# Side-chain substitutions in a minibinder against a four-helix bundle

The target was a four-helix bundle protein from the Microgenomates group.

Target sequence: MRVNKKLSNKEWKKQLLKRLLEFSVRIIKLAEKLPKTPAGFAVASQLIKAGTSIGANAEEAQDANSLKDFVHKMGISLRESKETRYWLKVIKLANLIEPNYVSLELAECEEIVAILTSSVKSSREKL

Starting minibinder sequence: MTPEKRERYQKKYLKKMKKLGIEGEDGDFFKKQLKIASDQSVKMMFQFLTKFYDDEDNDEDAVD

Predicted starting complex, target first:
Amino acid sequence: MRVNKKLSNKEWKKQLLKRLLEFSVRIIKLAEKLPKTPAGFAVASQLIKAGTSIGANAEEAQDANSLKDFVHKMGISLRESKETRYWLKVIKLANLIEPNYVSLELAECEEIVAILTSSVKSSREKL
Amino acid sequence: MTPEKRERYQKKYLKKMKKLGIEGEDGDFFKKQLKIASDQSVKMMFQFLTKFYDDEDNDEDAVD
């Protein structure tokens, strides 16, 4: 019996969805570090909305009725990941949270953008 | 993942990128991520470039 089994496409999908769920939680916790000021509250609202929507839309995409529907729903997930990246850059540039905490989440977000772009681009090309 | 296996994923990914016409700023972004991202992310990038919507595994795209 092999120790490292090759993952099926279904297992890779499950791992991605779990990772996006965990990222949503990390984004909520990062947003809790924002200053309790009008600017901090406004940025926290935007960051949480975008960051948690990535996984939510990827979950919905799994129930797609067609390739076109899948590309549309995963496209929304990708858009939300790019918006999340933007807000993380704002937080870092404005020095609203300790830079090391922000940089950790920004690196994860960049990897998520790359993964989601791979799925959307390949699926779109099959339309 | 071994460095040799990682290089195989990167090469296959870049070859598929060219087939899909991913170039310019998008291409530069992916080249950077292939260099710096975790092994697991590189595997996911490759997997979902080839298989995400379609559950059928294709030996043509296999790395291992």

All structures and binding outcomes here were predicted by computer, and none was measured.

## Mutant 1: A37N

The binder received A37N, and predicted binding declined. The original alanine, in the loop before helix 3, rested against target Glu111, as did the asparagine. Nearby, binder Ser38 gained a hydrogen bond to that glutamate, while binder Gln33 lost contact with target Glu110. The larger side chain may have disturbed the local fit. The starting sequence remained the working design.

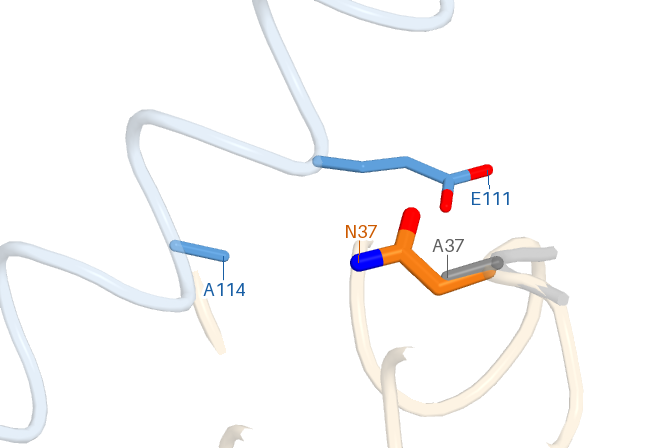
A37N beside target Glu111 and Ala114, with the old side chain in gray, the new one in orange and target residues in blue. Dashes in these pictures mark polar contacts in a single prediction; the description keeps to bonds found in a majority of the models.

## Mutant 2: F30I+A37K+L49F

Given F30I+A37K+L49F, the mutant was expected to fall far short of the working design. Binder Phe30 in helix 2 had covered target Ala114 and Thr117, binder Ala37 had met target Glu111, and binder Leu49 in helix 3 had leaned on target Ser118. The mutant could not be placed reliably on the target, and no single substitution could be blamed.

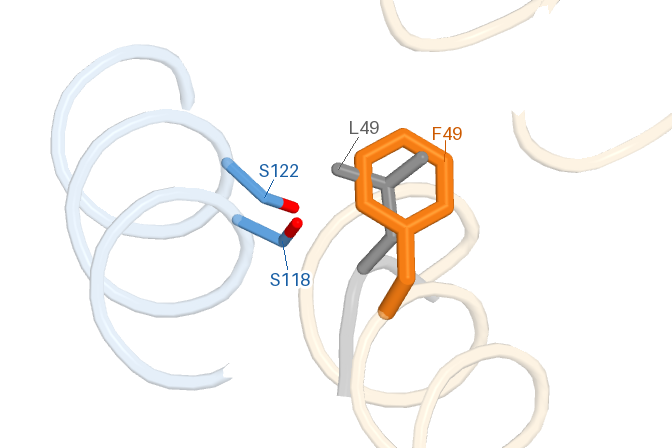
L49F with target Ser118 and Ser122.

## Mutant 3: F30D

In the F30D mutant, the modelled interaction was greatly weakened. The binder's ring no longer covered target Ala114 and Thr117. The aspartate instead lay against target Glu110, forming a backbone hydrogen bond but bringing like charges together. Lost nonpolar packing and charge repulsion probably both contributed.

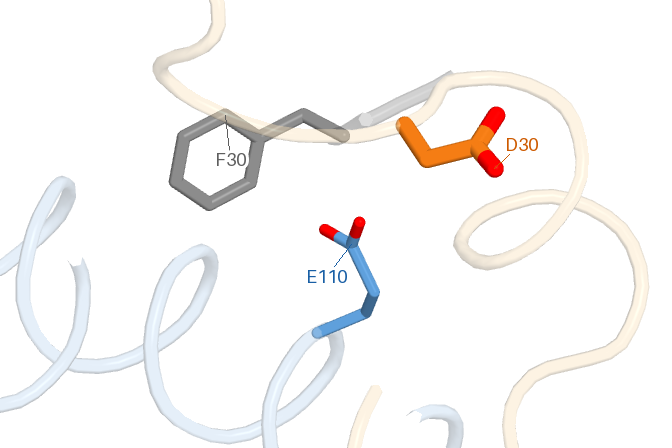
F30D near target Glu110, with the old binder laid onto the new pose.

## Mutant 4: Y13Q+T50H+F52W

With Y13Q+T50H+F52W, the binder was predicted to be about on par with the working design. In binder helix 1, Gln13 gave up the tyrosine's hydrogen bond to target Ser118. Binder Thr50 had only grazed the target, and histidine found no lasting contact. In the loop after helix 3, binder Trp52 still lay against target Lys13, Leu16 and Phe70, but no longer reached Gln62, Met74 or Ser119. The effects may have been small or may have cancelled, and none of the substitutions was kept.

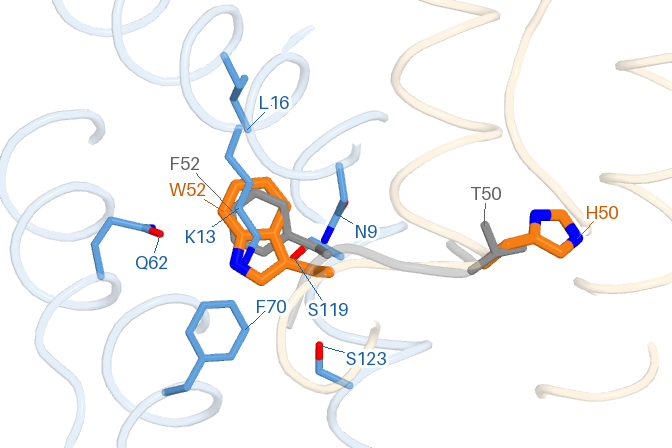
F52W and T50H with target residues including Asn9, Lys13, Leu16 and Phe70.

## Mutant 5: F48K

The substitution F48K brought a steep decline in predicted binding. From binder helix 3, Phe48 had nestled among target Trp12, Lys13, Leu16, Ile115 and Ser119. No dependable structure emerged for the mutant complex, but a charged lysine would plausibly be a poor replacement for a ring in this largely hydrophobic pocket.

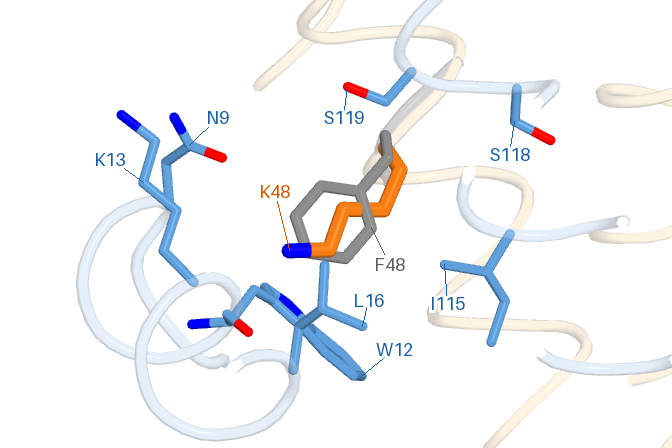
F48K laid onto the earlier design's pose, among target residues including Trp12, Leu16 and Ile115.

## Mutant 6: F29A+F30K+Q40H

With F29A+F30K+Q40H, binding was expected to fall well below that of the working design. The neighbouring phenylalanines of binder helix 2 had together covered target Glu110, Val113, Ala114 and Thr117. Binder Gln40 had touched target Trp12 and hydrogen-bonded to target Gln15. Removing both rings was a plausible cause, though the mutant's placement was uncertain and the histidine's effect could not be separated.

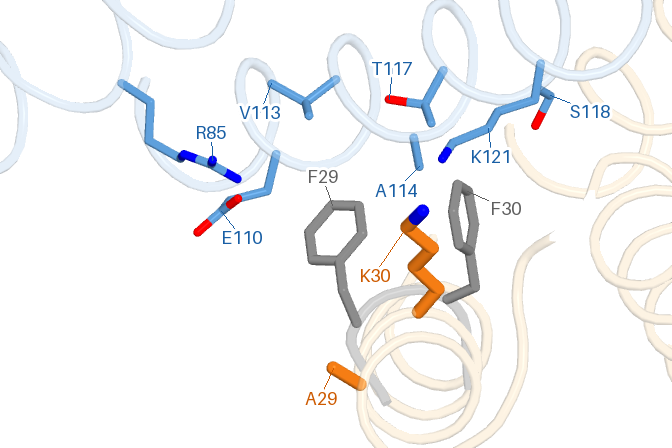
F30K and F29A laid onto the earlier design's pose, near target Glu110, Val113, Ala114 and Thr117.

## Mutant 7: Q47Y

In the Q47Y mutant, the computed interaction was roughly preserved. Like the glutamine in binder helix 3, tyrosine hydrogen-bonded to target Asn9 and lay against target Trp12, and it added a bond to that asparagine's backbone. However, binder Gln40 and Met44 lost contact with target Trp12 and Leu16, respectively, perhaps offsetting the gain. The working design kept glutamine.

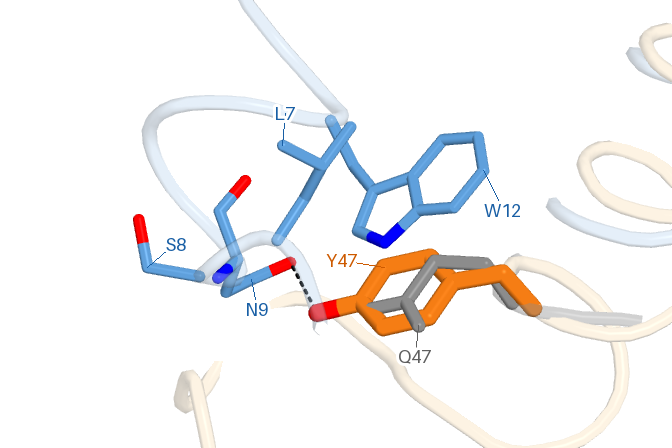
Q47Y with target Leu7, Ser8, Asn9 and Trp12.

## Mutant 8: F52G

F52G gave what was predicted to be a better binder than the working design. The binder's loop phenylalanine had touched target Lys13, Leu16, Gln62, Phe70, Met74 and Ser119, whereas glycine retained only the backbone hydrogen bond to target Asn9. These contacts did not explain the improvement. Glycine allows unusual backbone angles, so it may have let the loop settle more comfortably. F52G was carried into the working design.

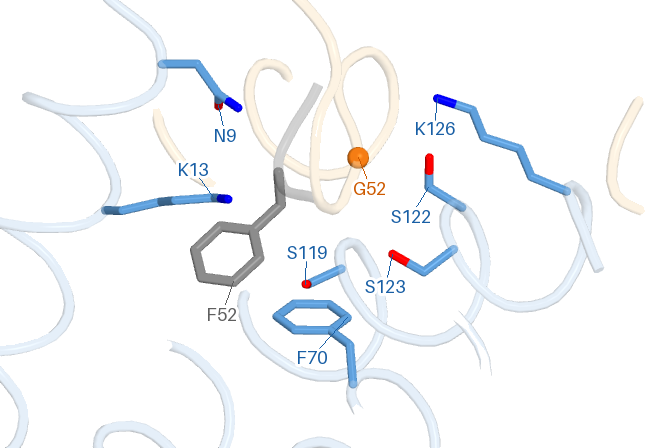
F52G with target residues including Asn9, Lys13, Phe70 and Ser119.

## Mutant 9: I22M+F29I+A37L

The binder took on I22M+F29I+A37L, and predicted binding dropped sharply. In its loops, Met22 and Leu37 maintained the contacts with target Lys121 and Glu111, respectively. Binder Ile29, however, lost the ring's hold on target Glu110, Val113 and Ala114, and binder Gln33 also came away. This suggested a loosened helix 2, without singling out one substitution.

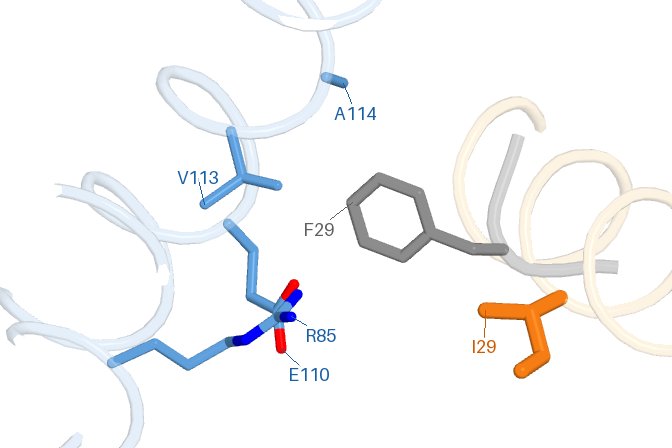
F29I with target Arg85, Glu110, Val113 and Ala114.

## Mutant 10: Q33L+F48W+D57Q

Given Q33L+F48W+D57Q, the mutant was expected to trail the working design by a wide margin. Binder Gln33 had met target Glu110 and Ala114, while Asp57 in the binder's tail had touched target Ser8 and Asn9. Tryptophan may have been too bulky for the pocket that held binder Phe48, but with simultaneous changes and no trustworthy complex, that remained a guess.

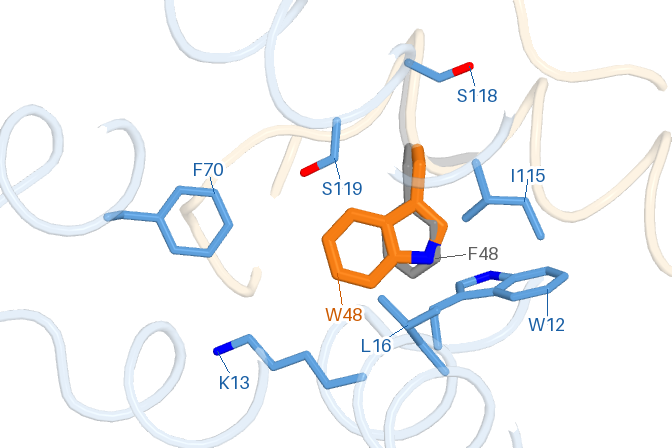
F48W among target residues including Trp12, Leu16, Phe70 and Ile115.

## Mutant 11: L49Q

In the L49Q mutant, the predicted interaction was weakened. Binder Gln49 kept the backbone hydrogen bond to target Ser122 but lost the leucine's packing against target Ser118. Although serine is polar, this spot seemed to suit a nonpolar side chain lying across it better than an amide, which is costly to strip of water.

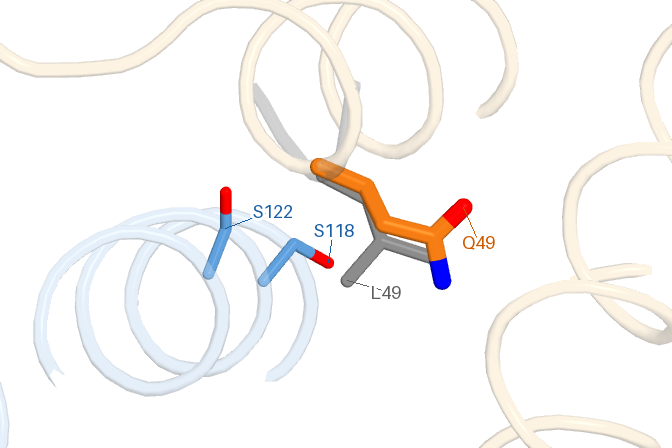
L49Q with target Ser118 and Ser122.

## Mutant 12: Y13E+S41D+L49M

Y13E+S41D+L49M made for a far poorer predicted binder than the working design. Binder Tyr13 and Leu49 had both met target Ser118, and Ser41 in binder helix 3 had hydrogen-bonded to target Arg19 and Glu111. An aspartate there could have been repelled by the glutamate. The mutant's position on the target was unresolved, however, and its other substitutions could also have mattered.

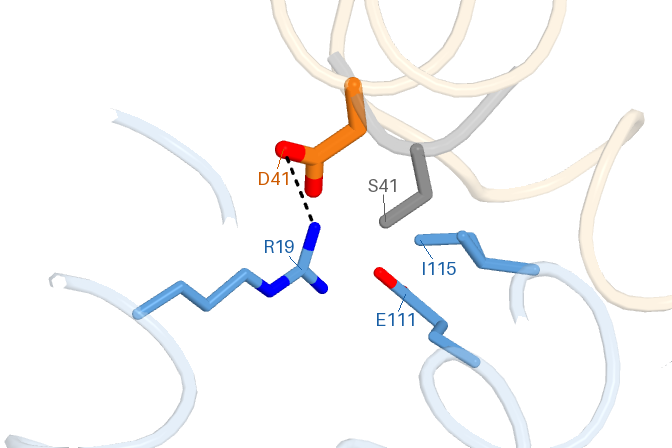
S41D with target Arg19, Glu111 and Ile115.

## Mutant 13: D57Y

D57Y was introduced, with essentially no change in predicted binding. The aspartate in the binder's tail had touched target Ser8 and hydrogen-bonded to the backbone of target Asn9, while tyrosine made no persistent contact. Those tail contacts apparently contributed little. The substitution was not kept.

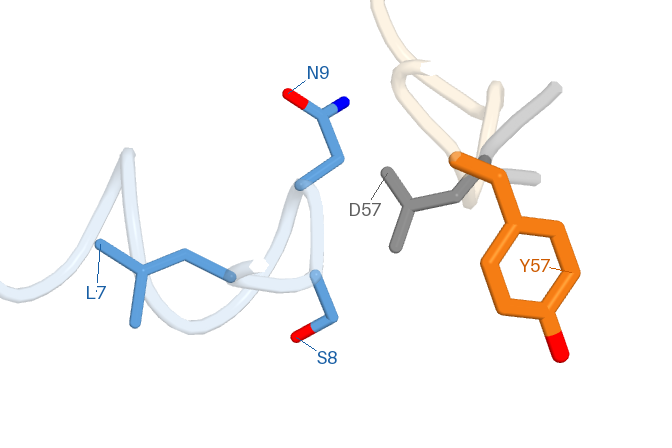
D57Y with target Leu7, Ser8 and Asn9.

## Mutant 14: Y13F+L49M+Y53F

Given Y13F+L49M+Y53F, the mutant was expected to surpass the working design. Removing the tyrosine hydroxyls cost hydrogen bonds from binder position 13 to target Ser118 and from binder position 53 to the backbone of target Ala64. Binder Phe53 still lay against target Ala64, Ser66, Leu67 and Phe70. Binder Met49 stayed on target Ser118, though without the backbone bond to target Ser122.

Elsewhere, binder Phe48 regained a backbone bond to target Ser122, binder Leu20 reached the same serine, and binder Asp26 settled against target Lys121. A better overall fit may have outweighed the lost bonds. All three substitutions joined the working design.

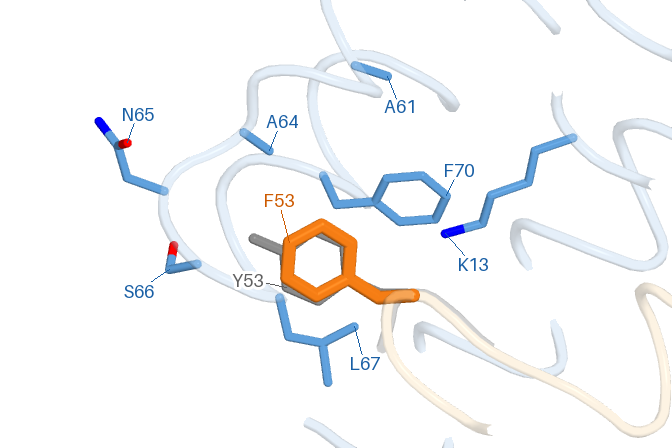
Y53F with target residues including Ala64, Ser66, Leu67 and Phe70.

## Mutant 15: F29L

In the F29L mutant, the modelled interaction was weakened. Leucine in binder helix 2 still reached target Glu110 and Val113, but not Ala114. Binder Asp26 switched its salt bridge from target Lys121 to Lys82, and binder Lys32 gained one with target Glu110. Hydrophobicity alone seemed insufficient here without the ring's broad reach, and the working design kept phenylalanine.

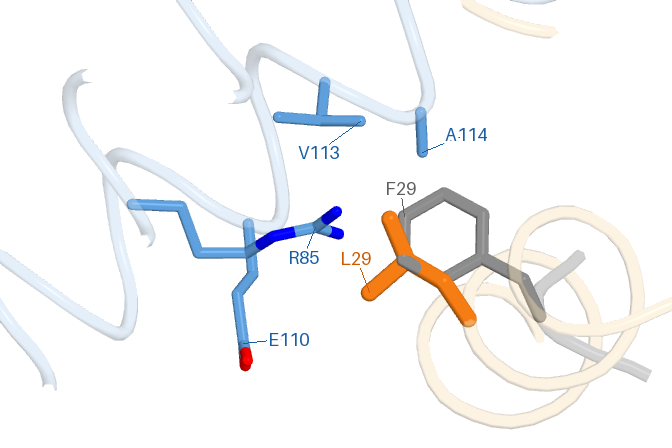
F29L with target Arg85, Glu110, Val113 and Ala114.

## Mutant 16: S38D+Q47T+M49S

With S38D+Q47T+M49S, the binder was predicted to be much poorer than the working design. Ser38 in the binder's loop had hydrogen-bonded to target Glu111, which aspartate only brushed, possibly because like charges repel. The shorter Thr47 in the binder kept contact with target Trp12 but lost the bond to target Asn9. Binder Ser49 made a backbone bond to target Ser122 but no longer covered target Ser118. Any of these losses could have contributed.

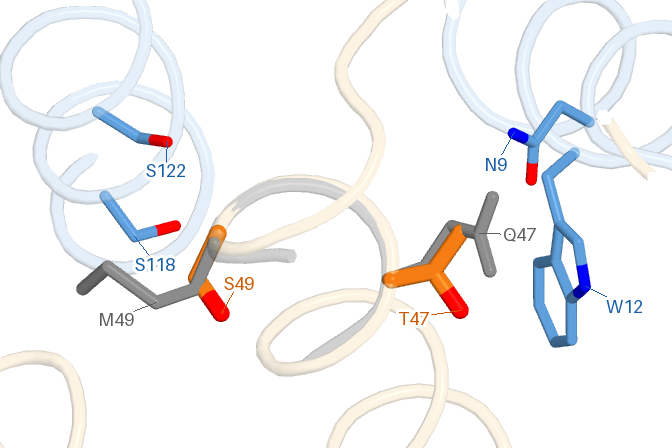
Q47T and M49S with target Asn9, Trp12, Ser118 and Ser122.

## Mutant 17: A37K+F48W+D57W

The binder received A37K+F48W+D57W, and predicted binding fell steeply. Binder Asp57 had no stable target contact in this working design, so suspicion fell more on the lysine replacing an alanine beside target Glu111, and on the larger ring at the pocket lined by target Trp12, Leu16 and Ile115. Both substitutions had appeared in other poorly ranked mutants, but never alone, and no reliable complex was available to distinguish them.

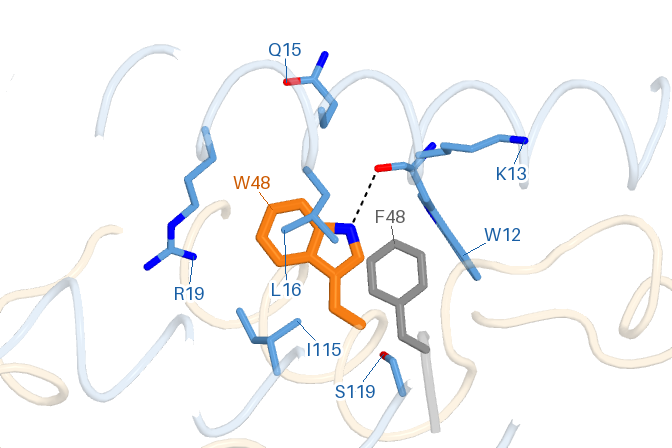
F48W among target residues including Trp12, Leu16, Arg19 and Ile115.

## Mutant 18: F13Y

Given F13Y, the mutant was expected to fall short of the working design. Restoring the hydroxyl in binder helix 1 restored the hydrogen bond to target Ser118. Yet binder Leu20 lost contact with target Ser122, and binder Asp26 lost its packing and salt bridge with target Lys121. This reversal isolated a predicted benefit from binder Phe13, perhaps because the tyrosine's bond favored a position that suited those other contacts less well. Phenylalanine stayed.

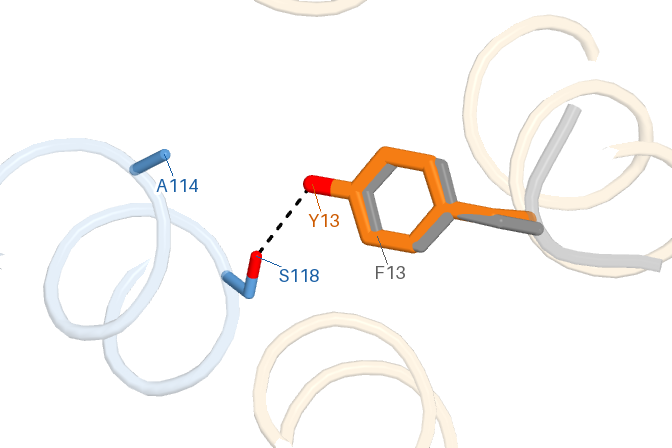
F13Y with target Ala114 and Ser118.

## The best-ranked design

Mutant 14 ranked highest, carrying Y13F+L49M+F52G+Y53F relative to the start. It was predicted to bind far better than the starting design, with a confidently modelled interface.

Final sequence: MTPEKRERYQKKFLKKMKKLGIEGEDGDFFKKQLKIASDQSVKMMFQFMTKGFDDEDNDEDAVD

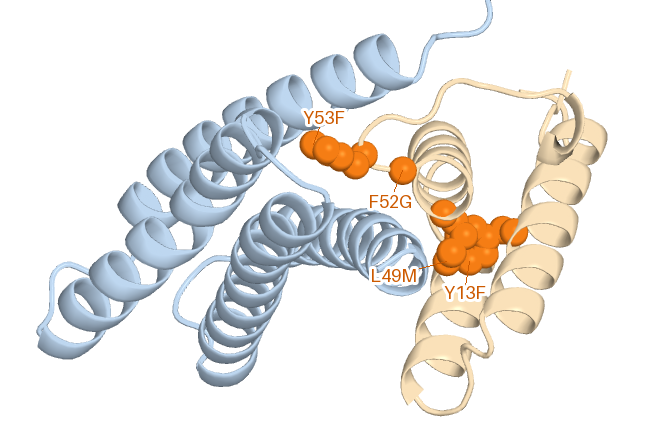
The whole final complex, with the target in pale blue, the binder in pale orange and side chains that differ from the start as orange spheres.

## What this target wants from a binder

The predictions favored hydrophobic side chains from binder helices 2 and 3. Binder Phe48, alongside Met44 and Met45, covered the patch around target Trp12, Leu16 and Ile115, while binder Phe29 and Phe30 spanned target Val113, Ala114 and Thr117. Every mutant that replaced one of these rings ranked lower, and a charge at binder position 30 or 48 was especially costly.

Near target Glu111, the predictions favored the binder's small, uncharged Ala37, Ser38 and Ser41, although the serines were changed only in combinations. Over target Ser118, they favored leucine or methionine at binder position 49 rather than a polar residue, and phenylalanine rather than tyrosine at position 13. In the binder's loop after helix 3, glycine was preferred at 52, next to a ring at 53 facing target Leu67 and Phe70. The separate benefits of L49M and Y53F remained unknown, and binder positions 47 and 57 each tolerated tyrosine without a gain.

Overall, the predictions argued against shrinking or charging the central rings and, more tentatively, against enlarging binder Phe48 or placing acids beside target Glu111. An extra hydrogen bond was not, by itself, a sign of stronger predicted binding.